Substitutions in a minibinder against bacterial HPPK

The target is 2-amino-4-hydroxy-6-hydroxymethyldihydropteridine pyrophosphokinase (HPPK), a bacterial enzyme of folate biosynthesis.

Target sequence: MPVHIALGSNLGCSKKFLEEARKALRELPLKKMKCSSVLKSPPLLEMKQPDFLNQLIWGITSLEAEDLLIKCQAIEKRLGRIREKHWGPRTIDIDIITYGRQVSDSNTLKIPHPEMEKRAFVLIPLRELSPEWTHPVSGLSIDLLLEQWKQLSSEPLPEVLALERV

Starting minibinder, 64 residues: SEEWRSRAAFSASFLRYLIAKARELEREVEESGDEEAERKLEFALRLIRFLGRSYSEFMRILRQ

The predicted pose of the binder on its target:
Amino acid sequence: MPVHIALGSNLGCSKKFLEEARKALRELPLKKMKCSSVLKSPPLLEMKQPDFLNQLIWGITSLEAEDLLIKCQAIEKRLGRIREKHWGPRTIDIDIITYGRQVSDSNTLKIPHPEMEKRAFVLIPLRELSPEWTHPVSGLSIDLLLEQWKQLSSEPLPEVLALERV
Amino acid sequence: SEEWRSRAAFSASFLRYLIAKARELEREVEESGDEEAERKLEFALRLIRFLGRSYSEFMRILRQ
Repeated sequence: MPVHIALGSNLGCSKKFLEEARKALRELPLKKMKCSSVLKSPPLLEMKQPDFLNQLIWGITSLEAEDLLIKCQAIEKRLGRIREKHWGPRTIDIDIITYGRQVSDSNTLKIPHPEMEKRAFVLIPLRELSPEWTHPVSGLSIDLLLEQWKQLSSEPLPEVLALERV
Repeated sequence: SEEWRSRAAFSASFLRYLIAKARELEREVEESGDEEAERKLEFALRLIRFLGRSYSEFMRILRQ
């Protein structure tokens, strides 16, 4: 089953946490992984909040959607245990954005992610990874979804960070 | 079915968001006549009409 998984981190070592999350996903396994460019979202009006880094991951899973969610939550917990303060900033968020063409609205799992149309840090990398993608409920193309965000959102456009190549 | 209820919920949420944006743009057009706001409003209204048809279809199915 092809899936899109969103990674987000708000720490100063955010690239390291994104790298550890990608490694953990590959070990599930998530096969044929493709990683989007990393996006940097500016803080809102709050001057003291750290920047967020976001990345979208595409891959193929043999796990059912609920089992994939459990695995993603376990990775979040493991990486979160590195934090110094238990009430400090979040270290990593791992969200399932899509699971094939499935539509689910259970108490534990909502697919596609119900806020994705409002989030440039999802829409921009989704267009990068899957330019032919259409929303399974609305039928809207990723291009049209990103255009609506650009036209209608009051949020600033995220900065696309250059890929670091090895 | 559960799938149809989920689709109706998704459509209704995004549709409400677009309607709120269109109302904001209507006020901007009325107050200033800004041509950019007019183009954005027309774009939002096209999306609202498209999703409104889809939403009405889902609601019709859920009733029967």

The site combines helical residues (Glu117, Lys118 and parts of the stretch from Leu144 to Leu152) with loops around Val103 to Asp105 and His135 to Leu140. All structures here are models, and every effect on binding is a computed estimate that no experiment has tested. The starting design is the first lead, although it cannot be placed on the target with confidence.

The first candidate carries F10Y, in the binder's first helix, which is predicted to shift binding favorably. With Phe10 there is no reliable placement to inspect, whereas Tyr10 rests against the target's Pro114 and Val137. Tyrosine keeps the aromatic ring and adds a hydroxyl, which plausibly suits a surface that mixes nonpolar and polar groups. This candidate becomes the current lead.

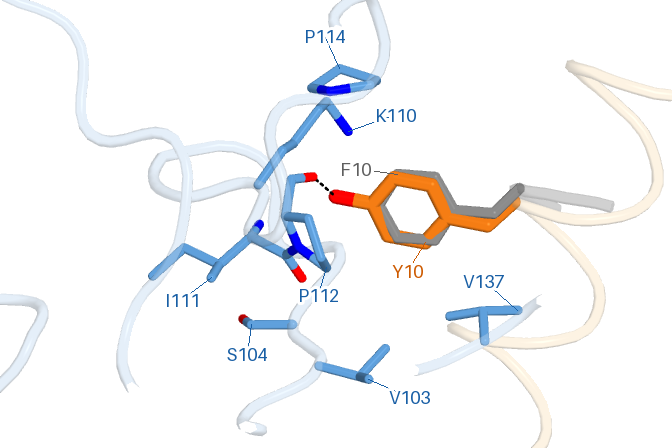
F10Y near the target's Pro114 and Val137, with the old side chain gray, the new one orange and target residues blue. The close-ups each come from a single predicted structure, whose polar contacts are dashed; the text goes by what most predictions agree on, which may be fewer bonds.

F14W, also in the first helix, yields a binder expected to grip the target about as firmly as the current lead. Phe14 lies against the target's Glu117 and Gln148. The larger Trp14 keeps both, reaches His135, Ser138, Leu140 and Leu145, and hydrogen-bonds to Gln148. Elsewhere, the binder's Tyr10 gains a hydrogen bond to the backbone of target His113, while its Phe43 loses contact with target Leu144. Gains and losses may cancel, and Phe14 stays.

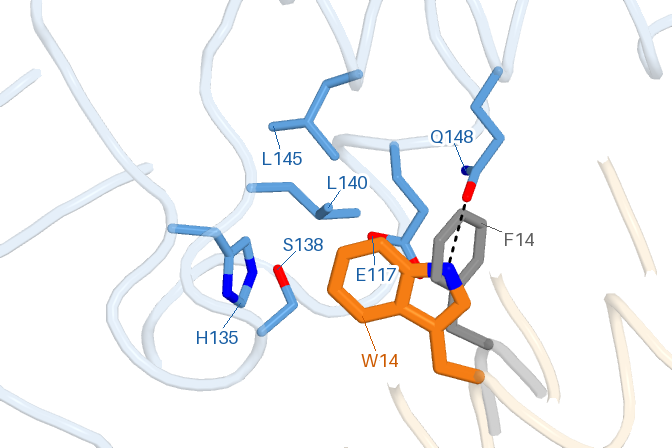
F14W among the target's Glu117, His135, Leu140, Leu145 and Gln148.

When K40E is modeled in the second helix, the complex is strongly destabilized. Lys40 lies along the target's Gln151, and with Glu40 the binder has no dependable pose. Glutamate is shorter and reverses the charge, which may be unwelcome near a target helix that carries Glu147. Lys40 is kept.

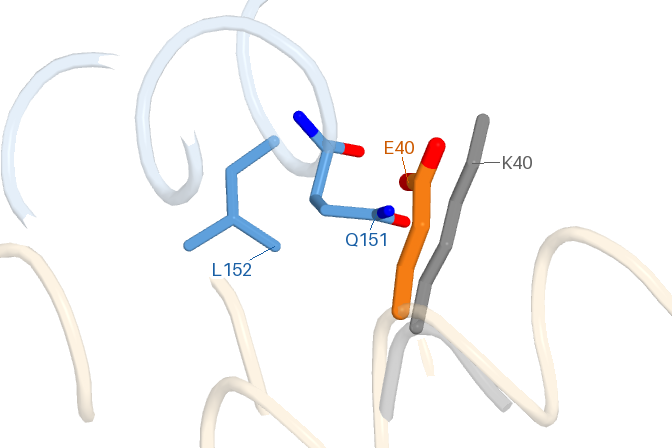
K40E laid onto the earlier design's pose, beside the target's Gln151 and Leu152.

Following Y17W, in the first helix, the binder is predicted to bind less tightly than the current lead. Tyr17 leans on the target's Lys118, an arrangement in which a ring can cover the lysine's hydrocarbon stem. With Trp17 the placement becomes uncertain, so the bulkier ring may fit this spot poorly. The substitution is dropped.

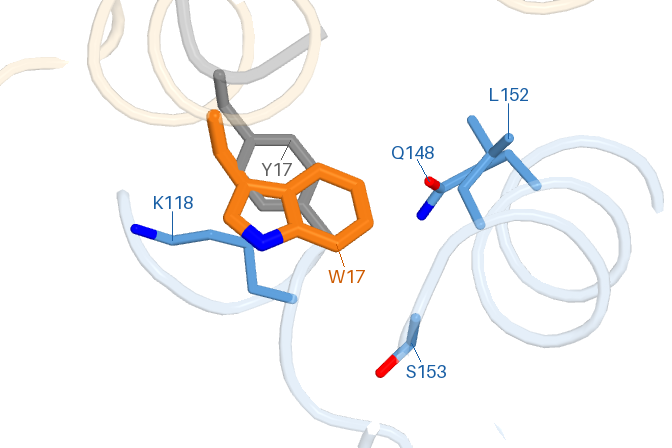
Y17W near the target's Lys118, Gln148 and Leu152.

L51A, in the second helix, renders the binder less sticky toward the target in the model. Leu51 sits against Ser138 in the target's loop, and the Ala51 variant finds no settled position. A methyl group is probably too short to maintain that contact, and it may also weaken packing within the binder. Leu51 remains.

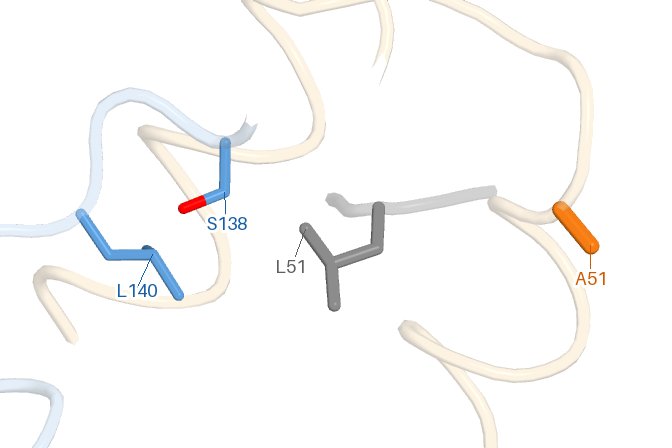
L51A laid onto the earlier design's pose, near the target's Ser138 and Leu140.

K40V, placed in the current lead, causes a large unfavorable shift in predicted binding. Lys40's contact with target Gln151 gives way to a complex that cannot be modeled reliably. Valine is neutral, so repulsion alone cannot account for both results at this position. Valine and glutamate each lack lysine's reach and positive charge, and either feature could matter. The lead is unchanged.

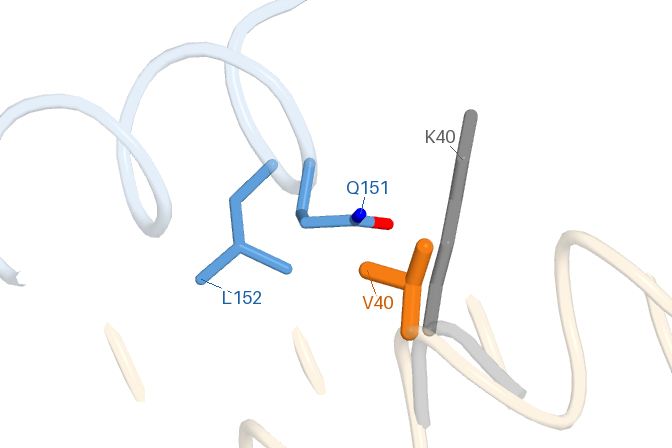
K40V laid onto the earlier design's pose, beside the target's Gln151 and Leu152.

S11D, in the first helix, yields a binder predicted to grip far less firmly. Ser11 only grazes the target's Val137, yet Asp11 leaves the binder without a trustworthy pose. So light a contact explains little, but a carboxylate pressed toward a nonpolar side chain would likely lose water without gaining a partner. Ser11 is retained.

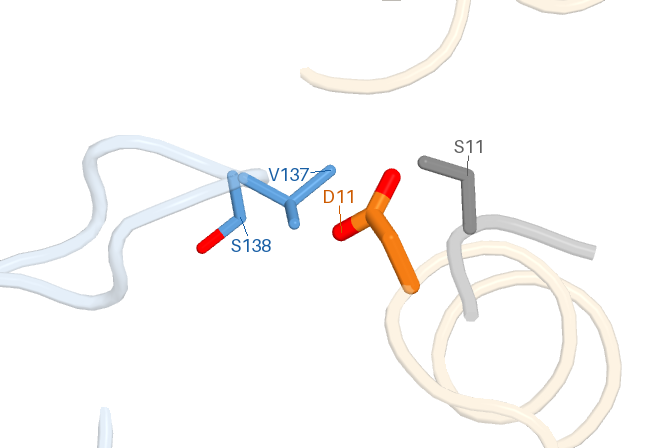
S11D beside the target's Val137 and Ser138.

When K21R is modeled, further along the first helix, the complex is markedly destabilized. Lys21 rests on the target's Leu152, while the Arg21 variant has no well-defined placement. The charge is the same, which points to shape: arginine's broad, flat tip may not fit where lysine's slender chain does. The lead keeps Lys21.

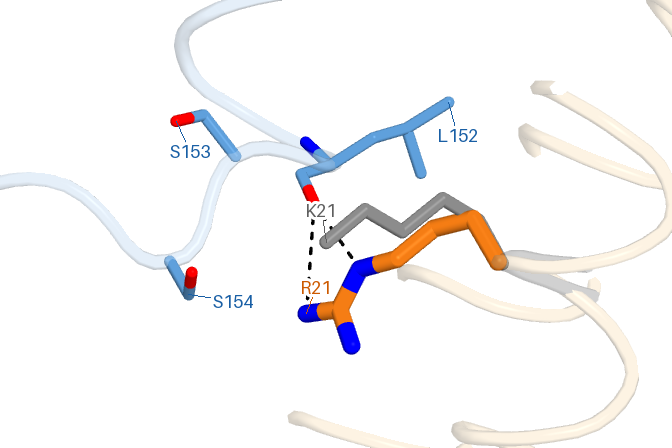
K21R next to the target's Leu152, Ser153 and Ser154.

Following Y10N, the binder is expected to bind much less tightly. Tyr10 covers the target's Pro114 and Val137, and with Asn10 a dependable pose is lost. Asparagine is polar but short, and phenylalanine has the ring without a polar tip. Since both fare worse than tyrosine, this position seems to need the ring and hydroxyl together. Tyr10 stays.

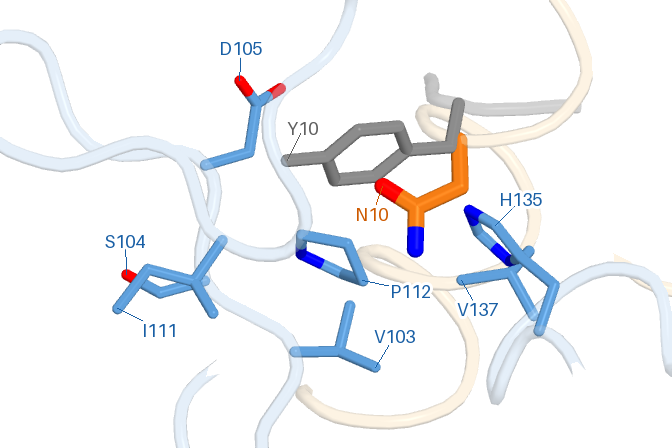
Y10N laid onto the earlier design's pose, near the target's Pro112, His135 and Val137.

F50H, in the second helix, makes the binder stickier toward the target by prediction. Phe50 lies on the target's Leu140. His50 preserves that contact and adds a hydrogen bond to the backbone of Ser138. Loops often expose backbone groups, and a ring with polar nitrogens appears able to pair with one while still covering the leucine. This candidate is now the current lead.

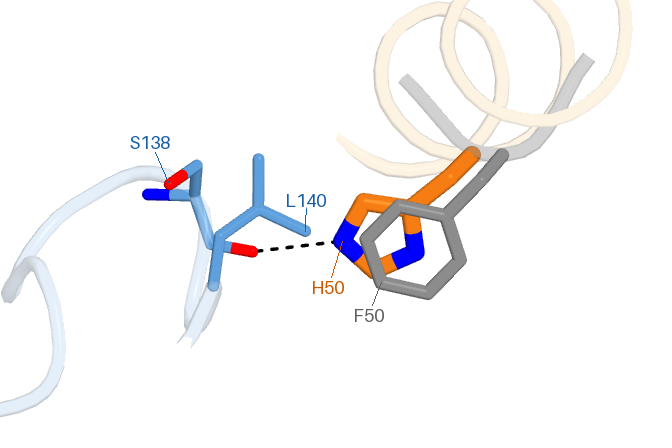
F50H beside the target's Ser138 and Leu140.

F14W, placed in the lead that now carries His50, leaves predicted binding about where it was. Trp14 again extends Phe14's contacts with target Glu117 and Gln148 to His135, Ser138, Leu140 and Leu145, and hydrogen-bonds to Gln148. The binder's Tyr10 gains a hydrogen bond to the backbone of target Pro112 but stops packing against Glu117, and its Phe43 again leaves target Leu144. The bigger ring seems to gain contact at its neighbors' expense, and it is not adopted.

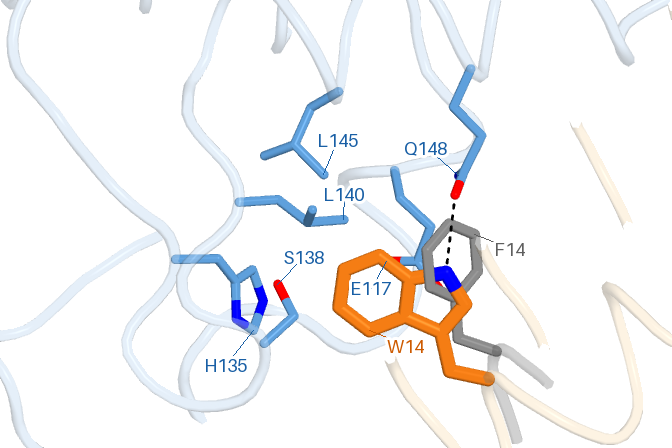
F14W among the target's Glu117, His135, Ser138, Leu145 and Gln148.

S6A, early in the first helix, yields a binder predicted to grip more firmly than the current lead. Ser6 touches the target's Ser104 and Asp105 and hydrogen-bonds to the Asp105 backbone. Ala6 gives up that bond, keeps both contacts and adds Val103. The binder's Tyr10 also loses a hydrogen bond to target His135. Better nonpolar packing and alanine's preference for helices may outweigh these losses. Ala6 is carried forward.

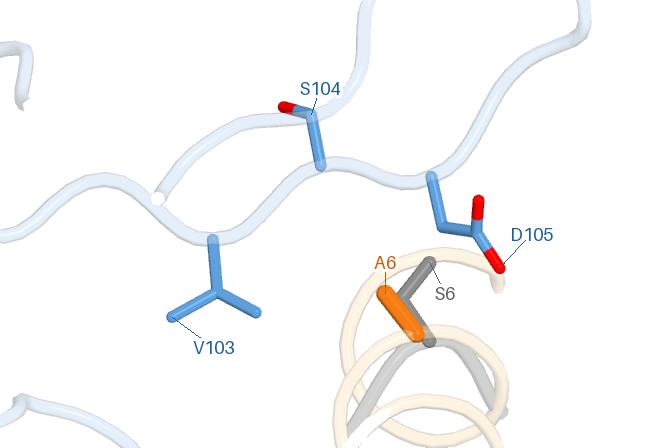
S6A against the target's Val103, Ser104 and Asp105.

When Y17W is modeled in this updated lead, the complex is destabilized. This time the pose can be read: Trp17 keeps Tyr17's contact with target Lys118 and adds Leu152, and the binder's Tyr10 regains its hydrogen bond to target His135. However, the binder's Lys21 loses a hydrogen bond to the Leu152 backbone, suggesting that the larger ring intrudes on its neighbor one helical turn away. Tyr17 is kept.

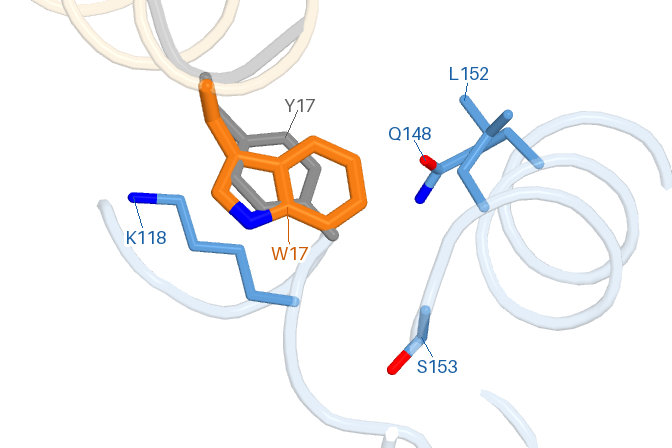
Y17W near the target's Lys118, Leu152 and Ser153.

Following S54K, in the second helix, the binder is predicted to bind more tightly. Ser54 has no consistent contact with the target, and Lys54 only brushes Val137 and Ser138. These contacts do not explain the gain well, though lysine's greater helix propensity or its charge could contribute. This candidate takes over as the current lead.

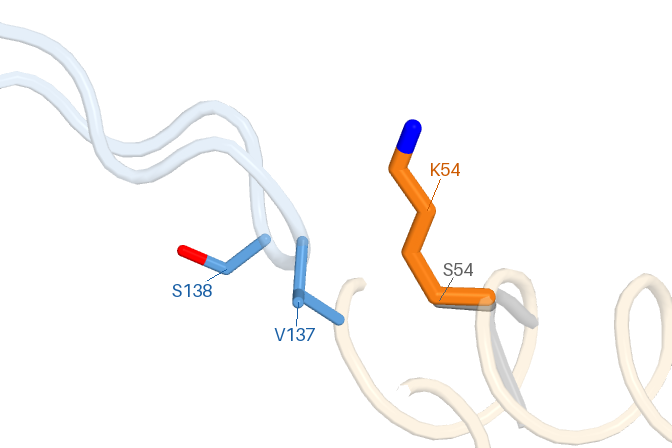
S54K near the target's Val137 and Ser138.

E24G, late in the first helix, leaves the modeled binder essentially no more or less sticky. Neither Glu24 nor Gly24 makes lasting contact with the target. Glycine tends to loosen helices, but no clear cost shows at this position away from the interface. The lead keeps Glu24.

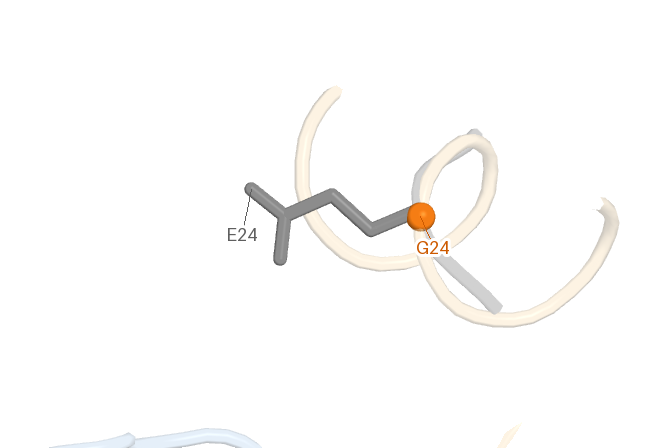
E24G, with no target residue close enough to be drawn.

Y17W, placed in the lead that now includes Lys54, shifts predicted binding unfavorably. Trp17 again adds target Leu152 to the Lys118 contact made by Tyr17, and the binder's Lys21 again loses its hydrogen bond to the Leu152 backbone. The binder's Leu51 also comes away from target Ser138. The recurring penalty suggests a poor local fit for tryptophan, and Tyr17 remains.

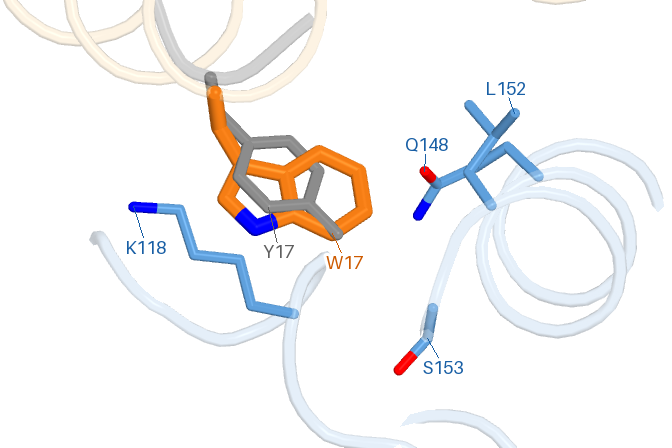
Y17W among the target's Lys118, Gln148, Leu152 and Ser153.

S13R, in the first helix, yields a binder expected to grip about as firmly as the current lead. Ser13 does not consistently reach the target, whereas Arg13 forms a salt bridge with Asp105 and lies against Pro114. An exposed ion pair may barely repay the cost of shedding water and fixing a flexible side chain. It is not carried forward.

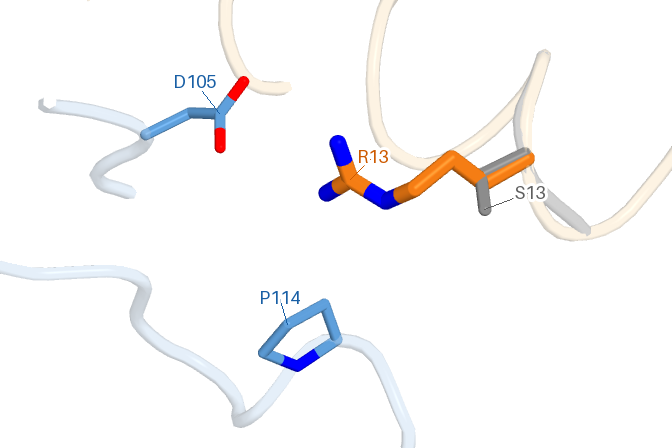
S13R beside the target's Asp105 and Pro114.

The best design overall combines F10Y, F50H, S6A and S54K. Its predicted binding is far better than that of the starting design, and its interface is modeled with confidence.

Final sequence: SEEWRARAAYSASFLRYLIAKARELEREVEESGDEEAERKLEFALRLIRHLGRKYSEFMRILRQ

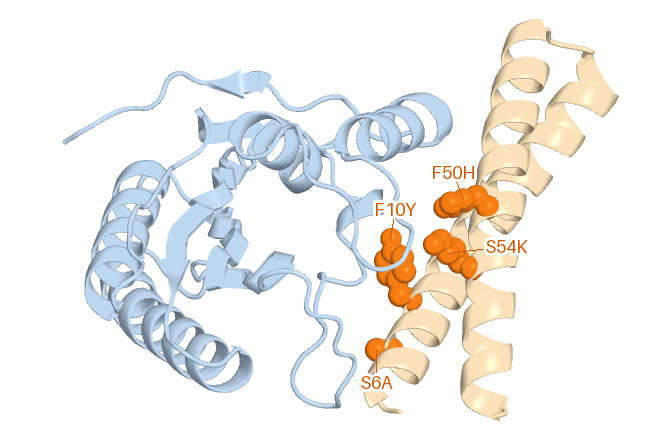
The whole final complex, with the target pale blue, the binder pale orange and the side chains that differ from the start as orange spheres.

On the binder's first helix, the predictions favor a small nonpolar residue at position 6, against the target's Val103 to Asp105, and tyrosine at position 10. In the final model Tyr10 packs on target Val137 and hydrogen-bonds to Glu117 and His135. Position 14 accepts phenylalanine or tryptophan against target Glu117, Leu145 and Gln148. Tyrosine is preferred at 17, on target Lys118, and lysine at 21, where it meets both the side chain and the backbone of target Leu152.

On the second helix, they favor lysine at 40 along target Gln151, a hydrogen-bonding ring at 50 for target Ser138 and Leu140, and leucine over alanine at 51. Lysine helps at 54 for less obvious reasons. The binder's Arg7, Phe43, Ala44, Leu47 and Phe58 complete the modeled interface, though none was varied.

The predictions weigh against acidic residues at binder positions 11 and 40, shorter side chains at 10, 40 and 51, and bulkier ones at 17 and 21. Extra contacts from Trp14 or Arg13 bring no clear benefit. What the models favor for this target is a close fit, with ring-borne polar groups placed beside nonpolar packing and neighboring contacts largely preserved.